# Antibody variants against an actinomycete carrier domain-containing protein

The target is a carrier domain-containing protein from Actinomycetes.

Target sequence: MTIGEAEQVTVEPTGDTVREWLRERVATHTGREPSGIADDVPLHRYGFDSLYAVTLCLEVEERFALPIEPTSVWDHPTVTRLTAFIEGQLAGA

Starting antibody Fv, numbered sequentially along each chain: VH: QVQLQESGAEVMKPGASVKISCKATGYHFTIDVFEWVKQRPGHGLEWIGEIIIKYRILYYNEKFKGKATFTADTSSNTAYMQLSSLTSEDSAVYYCARTNNGDAYWGQGTTLTVSS VL: DIELTQSPATLSVTPGDSVSLSCRASQSVGKLLHWYQQKSHESPRLLIKYASELESGIPSRFSGSGSGTDFTLSINSVETEDFGMYFCQQLFSIHITFGGGTKLEIK

Co-folded model of the target and the binder:
């Protein structure tokens, strides 16, 4: 029969946590303060390029244990949309 | 140095279609974002839209949906804009522009004249 | 769409004068506003990026200020080569818009 199971509590990232982290990473990569990043502006408007997109994907994988492709950044080209994408991927685990 | 070379001036009749090209040379951008802008004589600048060539992502100004169609040839770093169902309102100078790290580089402009 | 209103429409000055050109946005664009110069028969030239950052190769007599909805391009001691059109551009929304322009002309 079943062995007694310990209940594990996992803390899922919230949208605000992912959003704030992404804003900070975009600001760092573009040499700006986080307050200079608007969440609904396409990232290329800040000079965010494909090198930064690759680096960001590696940071997402490290931070959230979630491998994503650089094309995901351009398919979801704002902090708001990329946050929703990451949250959706984490929830679908 | 980055240079954007647009195709030459066009004279067209109403109802026709035209395809304007924009070739980038000098440096291979890490993100190939091309902007398209319309300027009528005595008027300001009007954004038509942009294409991110590497990922084939398109953004159109809603005003130009159905009028403008963007394509690109990644092997030649060339962006294209087709304008359809031409009217006299389409007579303008059309610029392509490319952005990199906040900087902007502009083509020389393509003059389109639509006359009946 | 975010509307950009530039004023004045025309500004007549003598070389050596200092001037300010205004751009007002219909809603906040943060600092995502660029200033362009366009001389007759030329393509636009970027002067100021992100409200206040002077583009490389642009003379230091040009400066930009503002954030949110109210922006100013300043030219300290206008030179003869500065006459032409000036446009603001916002990049805050997916749909980029430009101001109607200010013509800087010799008095």
């Amino acid at each position: 029969m079943t062995i007694g199971e310990a209940e594990q509590v996992t803390v899922e990232p919230t949208g605000d946590t992912v959003r704030e982290w992404l804003r900070e990473r975009v600001a760092t990569h573009t040499g700006r303060e986080p307050s200079g990043i608007a969440d609904d502006v396409p990232l290329h408007r800040y000079g965010f390029d494909s090198l930064y997109a690759v680096t960001l994907c590696l940071e997402v994988e490290e931070r959230f244990a979630l491998p994503i492709e650089p094309t995901s950044v351009w398919d979801h080209p704002t902090v708001t949309r990329l946050t929703a994408f990451i949250e959706g991927q984490l929830a679908g685990a | 140095q980055v240079q954007l070379q647009e195709s030459g001036a066009e004279v067209m009749k109403p109802g026709a279609s035209v395809k304007i090209s924009c070739k980038a040379t000098g440096y291979h951008f890490t993100i190939d974002v091309f902007e398209w802008v319309k300027q009528r004589p005595g008027h300001g600048l009007e954004w038509i839209g942009e294409i991110i060539i590497k990922y084939r992502i398109l953004y159109y100004n809603e005003k130009f949906k159905g009028k403008a169609t963007f394509t690109a040839d990644t092997s030649s770093n060339t962006a294209y804009m087709q304008l359809s169902s031409l009217t006299s309102e389409d007579s303008a100078v059309y610029y392509c522009a490319r952005t990199n790290n906040g900087d902007a580089y502009w083509g020389q402009g393509t003059t389109l004249t639509v006359s009946s | 769409d975010i509307e950009l209103t530039q004023s004045p429409a025309t500004l007549s000055v003598t070389p050596g004068d200092s001037v300010s050109l205004s751009c007002r946005a219909s809603q906040s664009v943060g600092k995502l506003l660029h200033w362009y110069q366009q001389k007759s028969h030329e393509s636009p030239r970027l002067l100021i990026k992100y409200a206040s950052e002077l583009e490389s190769g642009i003379p230091s007599r040009f400066s930009g200020s503002g954030s949110g909805t109210d922006f100013t391009l300043s030219i300290n001691s206008v030179e003869t080569e500065d006459f032409g059109m000036y446009f603001c551009q916002q990049l805050f929304s997916i749909h980029i818009t430009f101001g109607g322009g200010t013509k800087l002309e010799i008095k």

All structures and binding effects described here, however plausible, are computed rather than measured.

## L:L91D + L:F92T + L:S93E

Provided L:L91D + L:F92T + L:S93E is present, the binder's hold on the target is predicted to loosen sharply. (H: and L: mark the heavy and light chains; unprefixed residues are the target's.) In the starting design, L:L91 packs against R45, L:F92 covers A38 and V41, and L:L91 and L:S93 hydrogen-bond to R45 through their backbones. The variant yields no reliable pose. Acids near an arginine look attractive, but may not repay the loss of nonpolar packing in CDR-L3.

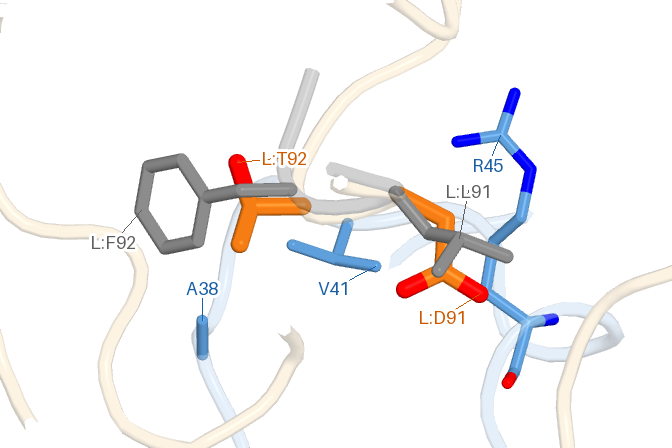
L:F92T and L:L91D near A38, V41 and R45, overlaid on the earlier pose, with old side chains gray, new ones orange and target residues blue. Here and below, any dashes link polar atoms that lie close in one sampled model; the text counts only contacts that most of the models share.

## H:Y55L + H:G102D + L:Y50R

In the modelled complex, the H:Y55L + H:G102D + L:Y50R variant is predicted to bind far less favorably than the running best. H:Y55 normally rests on T71 and W74 and hydrogen-bonds to W74, while H:G102 only grazes G47. L:Y50 lies against R32, R45 and Y46 and bonds to the R45 backbone. No dependable complex emerges. Removing both tyrosines and placing an arginine among target arginines could each contribute.

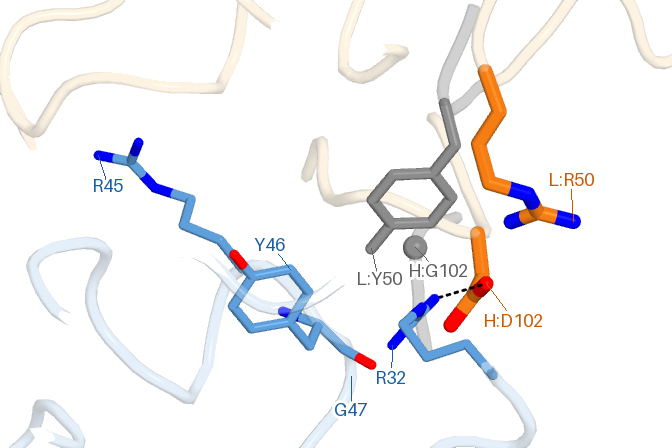
L:Y50R and H:G102D with R32, R45, Y46 and G47.

## H:N101D + L:F92N + L:S93L

The next variant is H:N101D + L:F92N + L:S93L, and it is predicted to be a looser binder than the running best. In CDR-H3, the aspartate at H:101 sits close to D49, where like charges probably repel. L:N92 only brushes A38 and V41, and H:Y55 loses its hydrogen bond to W74. L:L93 keeps the bond to R45, which is made by the backbone.

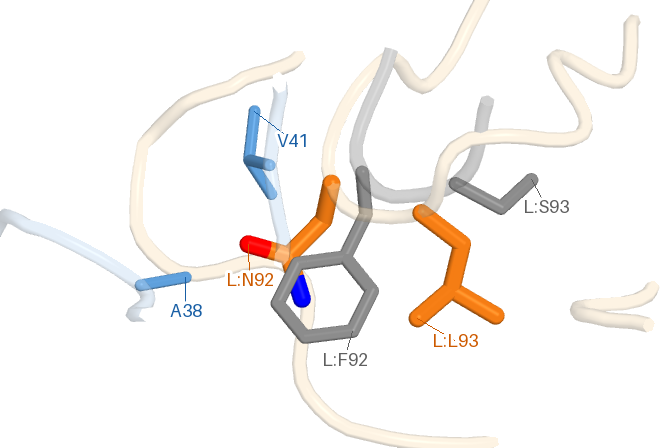
L:F92N and L:S93L with A38 and V41.

## H:Y55R + H:I57L + L:Y50E

Taken as a whole, the H:Y55R + H:I57L + L:Y50E variant is expected to bind much less tightly than the running best. Its placement is uncertain. The swaps alter the CDR-H2 residues that pack on W74 and remove the L:Y50 ring. Glutamate should complement R32 and R45, so missing aromatic packing is a plausible cause, though no swap is isolated.

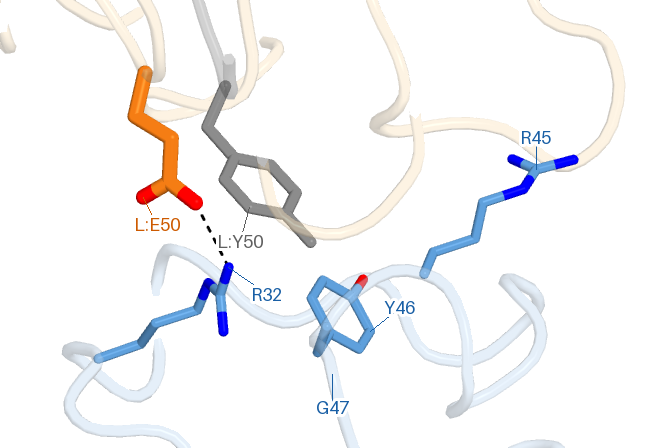
L:Y50E with R32, R45, Y46 and G47.

## H:N100H + H:N101R + L:F92N

Predicted affinity after H:N100H + H:N101R + L:F92N stands about level with that of the running best. H:R101 forms a salt bridge with D49 and packs on G47 and Y52, whereas the asparagine hardly reached the target. H:100 makes no lasting contact before or after, and L:N92 again gives up most of the packing on A38 and V41. A gain and a loss may be cancelling. The starting design remains the running best.

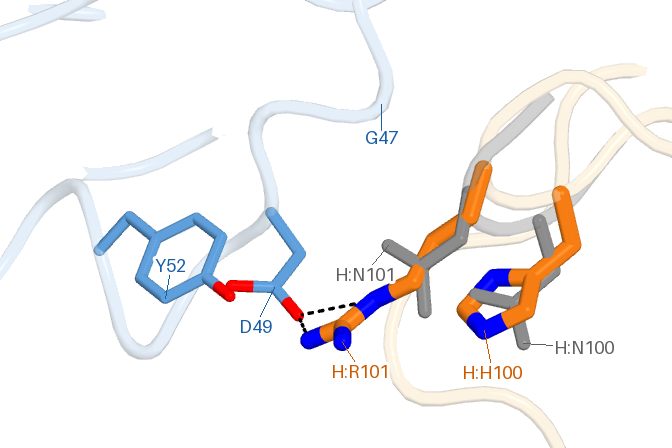
H:N101R and H:N100H with G47, D49 and Y52.

## L:L32D

If L:L32D is made in this binder, computed binding falls steeply. The CDR-L1 leucine packs against Y46, and with aspartate there is no credible pose. This swap is made alone, so the loss belongs to it. A short, charged side chain is costly to bury and probably cannot replace leucine against an aromatic ring.

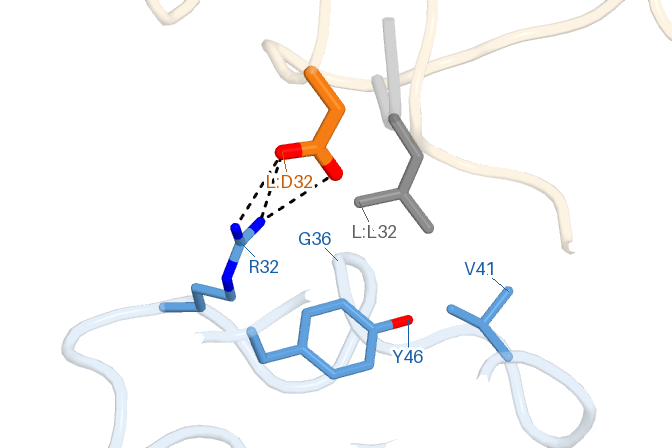
L:L32D with R32, G36, V41 and Y46.

## H:E50L + H:Y55D + L:I96G

Provided H:E50L + H:Y55D + L:I96G is present, the modelled hold on the target loosens greatly. H:E50 ordinarily packs on and hydrogen-bonds to H44 and forms a salt bridge with R45, on which L:I96 also packs. Leucine cannot make those polar bonds, glycine has no side chain, and aspartate offers W74 no ring. The complex is poorly defined, and any of these losses could matter.

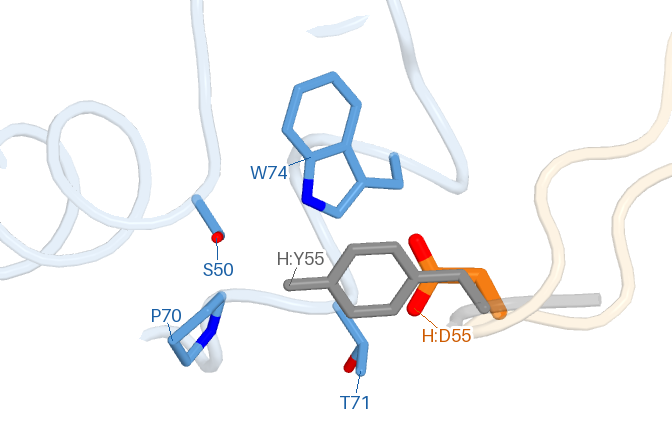
H:Y55D near S50, P70, T71 and W74, overlaid on the earlier pose.

## H:I31F + H:N101R + L:I94D

In simulations, the H:I31F + H:N101R + L:I94D variant is predicted to bind more favorably than the running best, and replaces it. H:R101 again pairs with D49, and it packs on and hydrogen-bonds to Y52. In CDR-H1, H:F31 lies on S50, whereas isoleucine touched D49 and W74. L:D94 retains the backbone bond to R45. Elsewhere, H:I52 gains packing on W74 as H:Y55 loses its hydrogen bond there. The arginine, now with L:F92 intact, is a likely contributor, but the swaps cannot be separated.

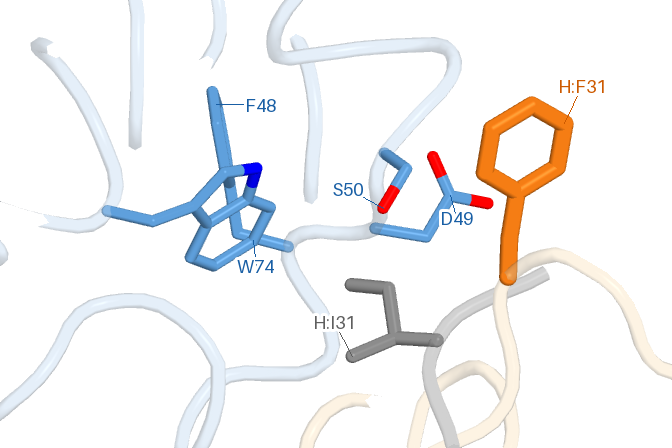
H:I31F with F48, D49, S50 and W74.

## L:K31D

The swap evaluated next is L:K31D, and the result is a tighter predicted binder than the running best. The lysine has no stable target contact, whereas the aspartate forms a salt bridge with R32, which L:E53 gives up. The benefit may therefore come from a better-placed partner for R32, or from removing a positive charge near it. The swap is carried forward.

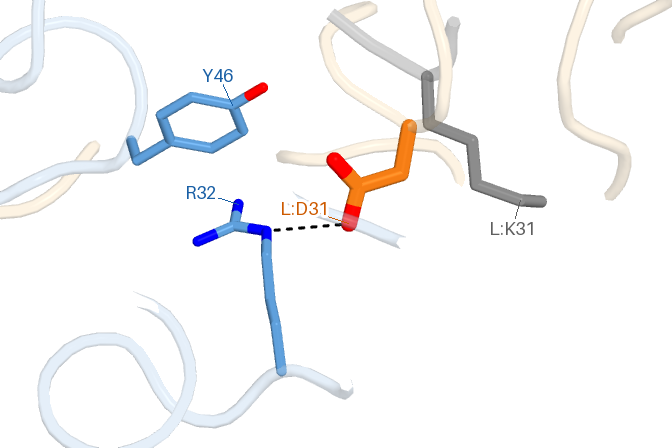
L:K31D with R32 and Y46.

## H:I52V + H:I57L + H:N100H

Taken as a whole, the H:I52V + H:I57L + H:N100H variant is predicted to bind more tightly than the running best. H:V52 preserves packing on H44, and H:L57 contacts P77 instead of W74. H:H100 hydrogen-bonds to D49, which the asparagine only skimmed, although H:R101 loses its bond to Y52. The new bond to D49 may help, but the same histidine found no partner earlier, so its role seems to depend on context. All three swaps are kept.

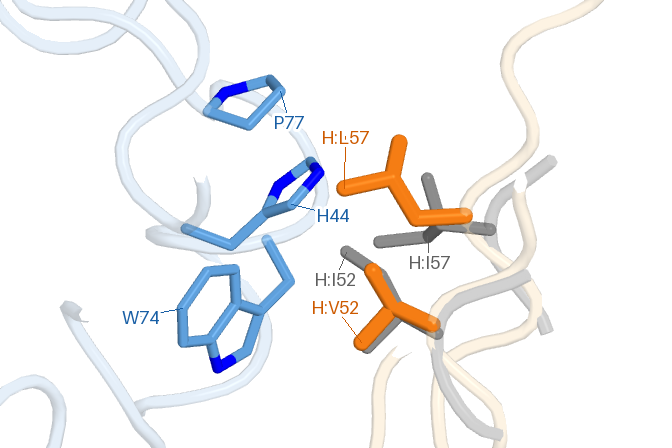
H:I57L and H:I52V with H44, W74 and P77.

## H:D32I + L:E55F + L:L91V

Computed affinity after H:D32I + L:E55F + L:L91V stands above that of the running best. Neither H:32 nor L:55 steadily touches the target before or after, and L:V91 packs on and bonds to R45 as leucine did. The swapped residues' contacts thus do not explain the gain. Indirect shifts may contribute: H:F31 gains H44 and H:R101 gains G47, while L:Y50 stops packing on Y46. This variant becomes the running best.

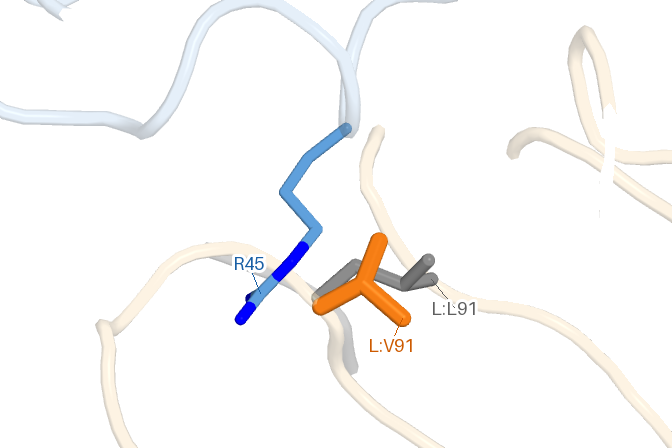
L:L91V with R45.

## H:Y55G + L:L32E + L:I96W

If H:Y55G + L:L32E + L:I96W is introduced, predicted binding drops sharply. No trustworthy pose remains. Glycine removes the ring lying on T71 and W74, and tryptophan may crowd the space where L:I96 meets R45. Glutamate replaces a leucine that now covers both V41 and Y46, echoing the acidic swap that was costly on its own.

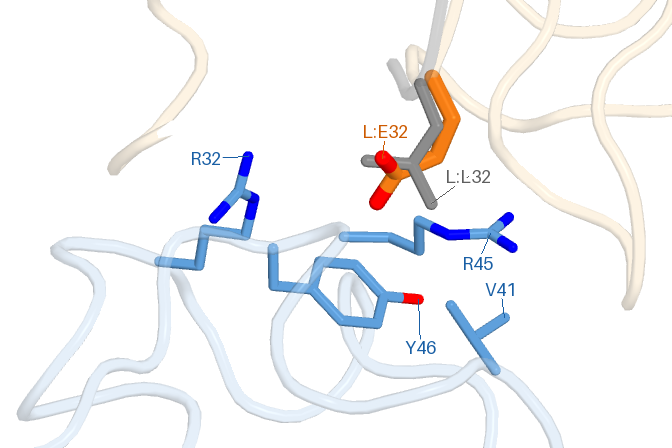
L:L32E near R32, V41, R45 and Y46, overlaid on the earlier pose.

## H:V33H + H:R101W + L:F92V

Provided H:V33H + H:R101W + L:F92V is present, the hold on the target is expected to weaken severely. In the running best, H:V33 packs on H44, L:F92 covers A38 and V41, and H:R101 pairs with D49 and once more hydrogen-bonds to Y52. The variant cannot be placed with confidence. Tryptophan cannot form the salt bridge, histidine may crowd H44, and valine may have too little reach.

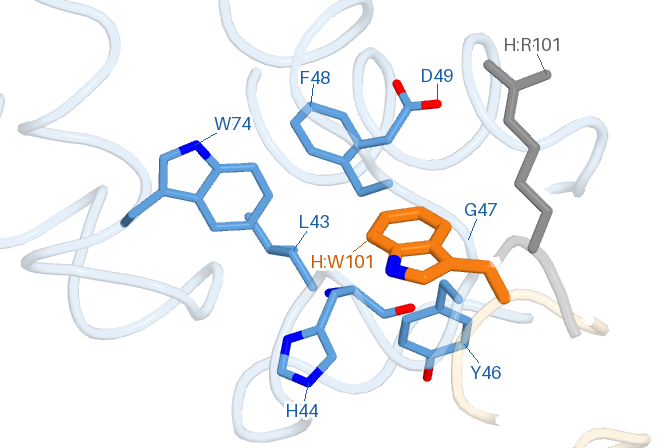
H:R101W near H44, G47, D49 and W74, overlaid on the earlier pose.

## H:Y55I + H:Y59S + L:Y50F

In simulations, the H:Y55I + H:Y59S + L:Y50F variant is predicted to bind less favorably than the running best. H:I55 keeps W74 but loses T71, and H:S59 abandons the tyrosine's packing on P42 and H44. Lacking a hydroxyl, L:F50 packs on R32 and Y46 instead of bonding to the R45 and G47 backbones. H:F31 and H:E50 also lose packing on H44, and H:F31 leaves D49. New packing of H:R101 on D49 and L:L32 on R45 apparently does not compensate.

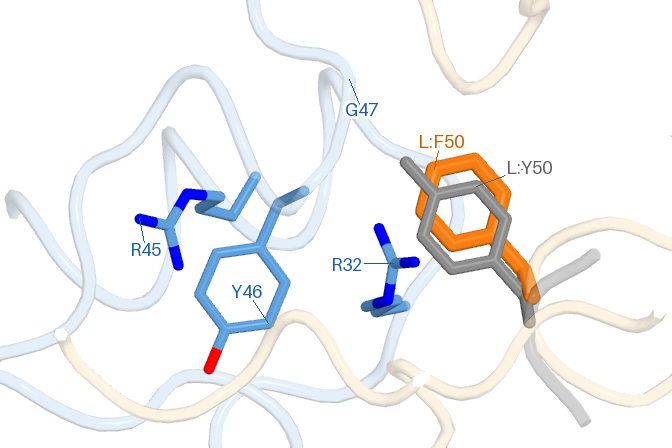
L:Y50F with R32, R45, Y46 and G47.

## H:R101Y + L:D31R + L:Y50R

The variant evaluated here is H:R101Y + L:D31R + L:Y50R, and it is predicted to be a far looser binder than the running best. It has no convincing pose. The swaps remove the partners of D49 and R32 along with the tyrosine that bonds to the target backbone. The new arginines would also face R32 and R45, making repulsion likely.

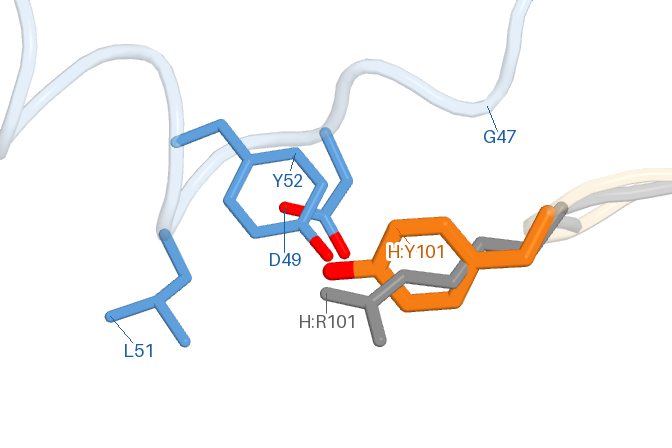
H:R101Y near G47, D49, L51 and Y52, overlaid on the earlier pose.

## Final design and target preferences

The best design overall carries H:I31F + H:D32I + H:I52V + H:I57L + H:N100H + H:N101R and L:K31D + L:E55F + L:L91V + L:I94D. It is predicted to bind far better than the start, with a confidently modelled interface.

Final sequence: VH: QVQLQESGAEVMKPGASVKISCKATGYHFTFIVFEWVKQRPGHGLEWIGEIVIKYRLLYYNEKFKGKATFTADTSSNTAYMQLSSLTSEDSAVYYCARTHRGDAYWGQGTTLTVSS VL: DIELTQSPATLSVTPGDSVSLSCRASQSVGDLLHWYQQKSHESPRLLIKYASELFSGIPSRFSGSGSGTDFTLSINSVETEDFGMYFCQQVFSDHITFGGGTKLEIK

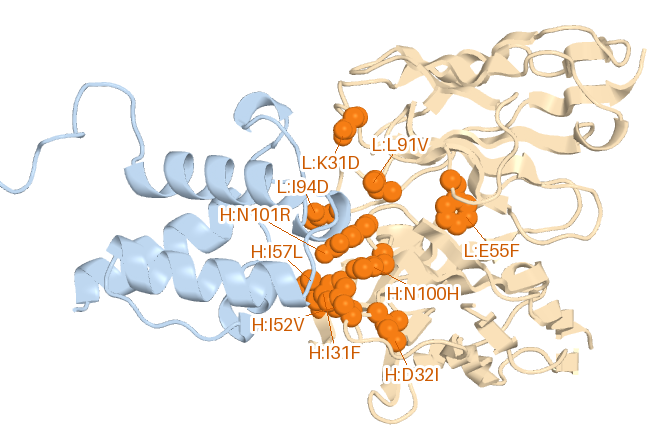
The whole final complex, with the target pale blue, the binder pale orange and side chains that differ from the start as orange spheres.

The predictions favor a binder that encloses H44 and R45. H:E50 supplies an acidic partner for both, while H:F31, H:V33, H:V52 and H:Y59 pack on H44. CDR-L3 holds R45 through backbone bonds at L:91, L:93 and L:94, with aliphatic packing from L:91 and L:96.

Around this core, they favor complementary charges: aspartate at L:31 for R32, and arginine at H:101 for D49, supported by histidine at H:100. They also favor leucine at L:32 and phenylalanine at L:92 over the patch of A38, V41 and Y46. Tyrosine is preferred at H:55, against T71 and W74, and at L:50, where it bonds to the target backbone.

The predictions disfavor acids at the packing position L:32, like charges beside D49 or the target arginines, and replacement of the interface tyrosines. Only the L:31 and L:32 preferences rest on single swaps; the others are inferred from contacts and combined swaps.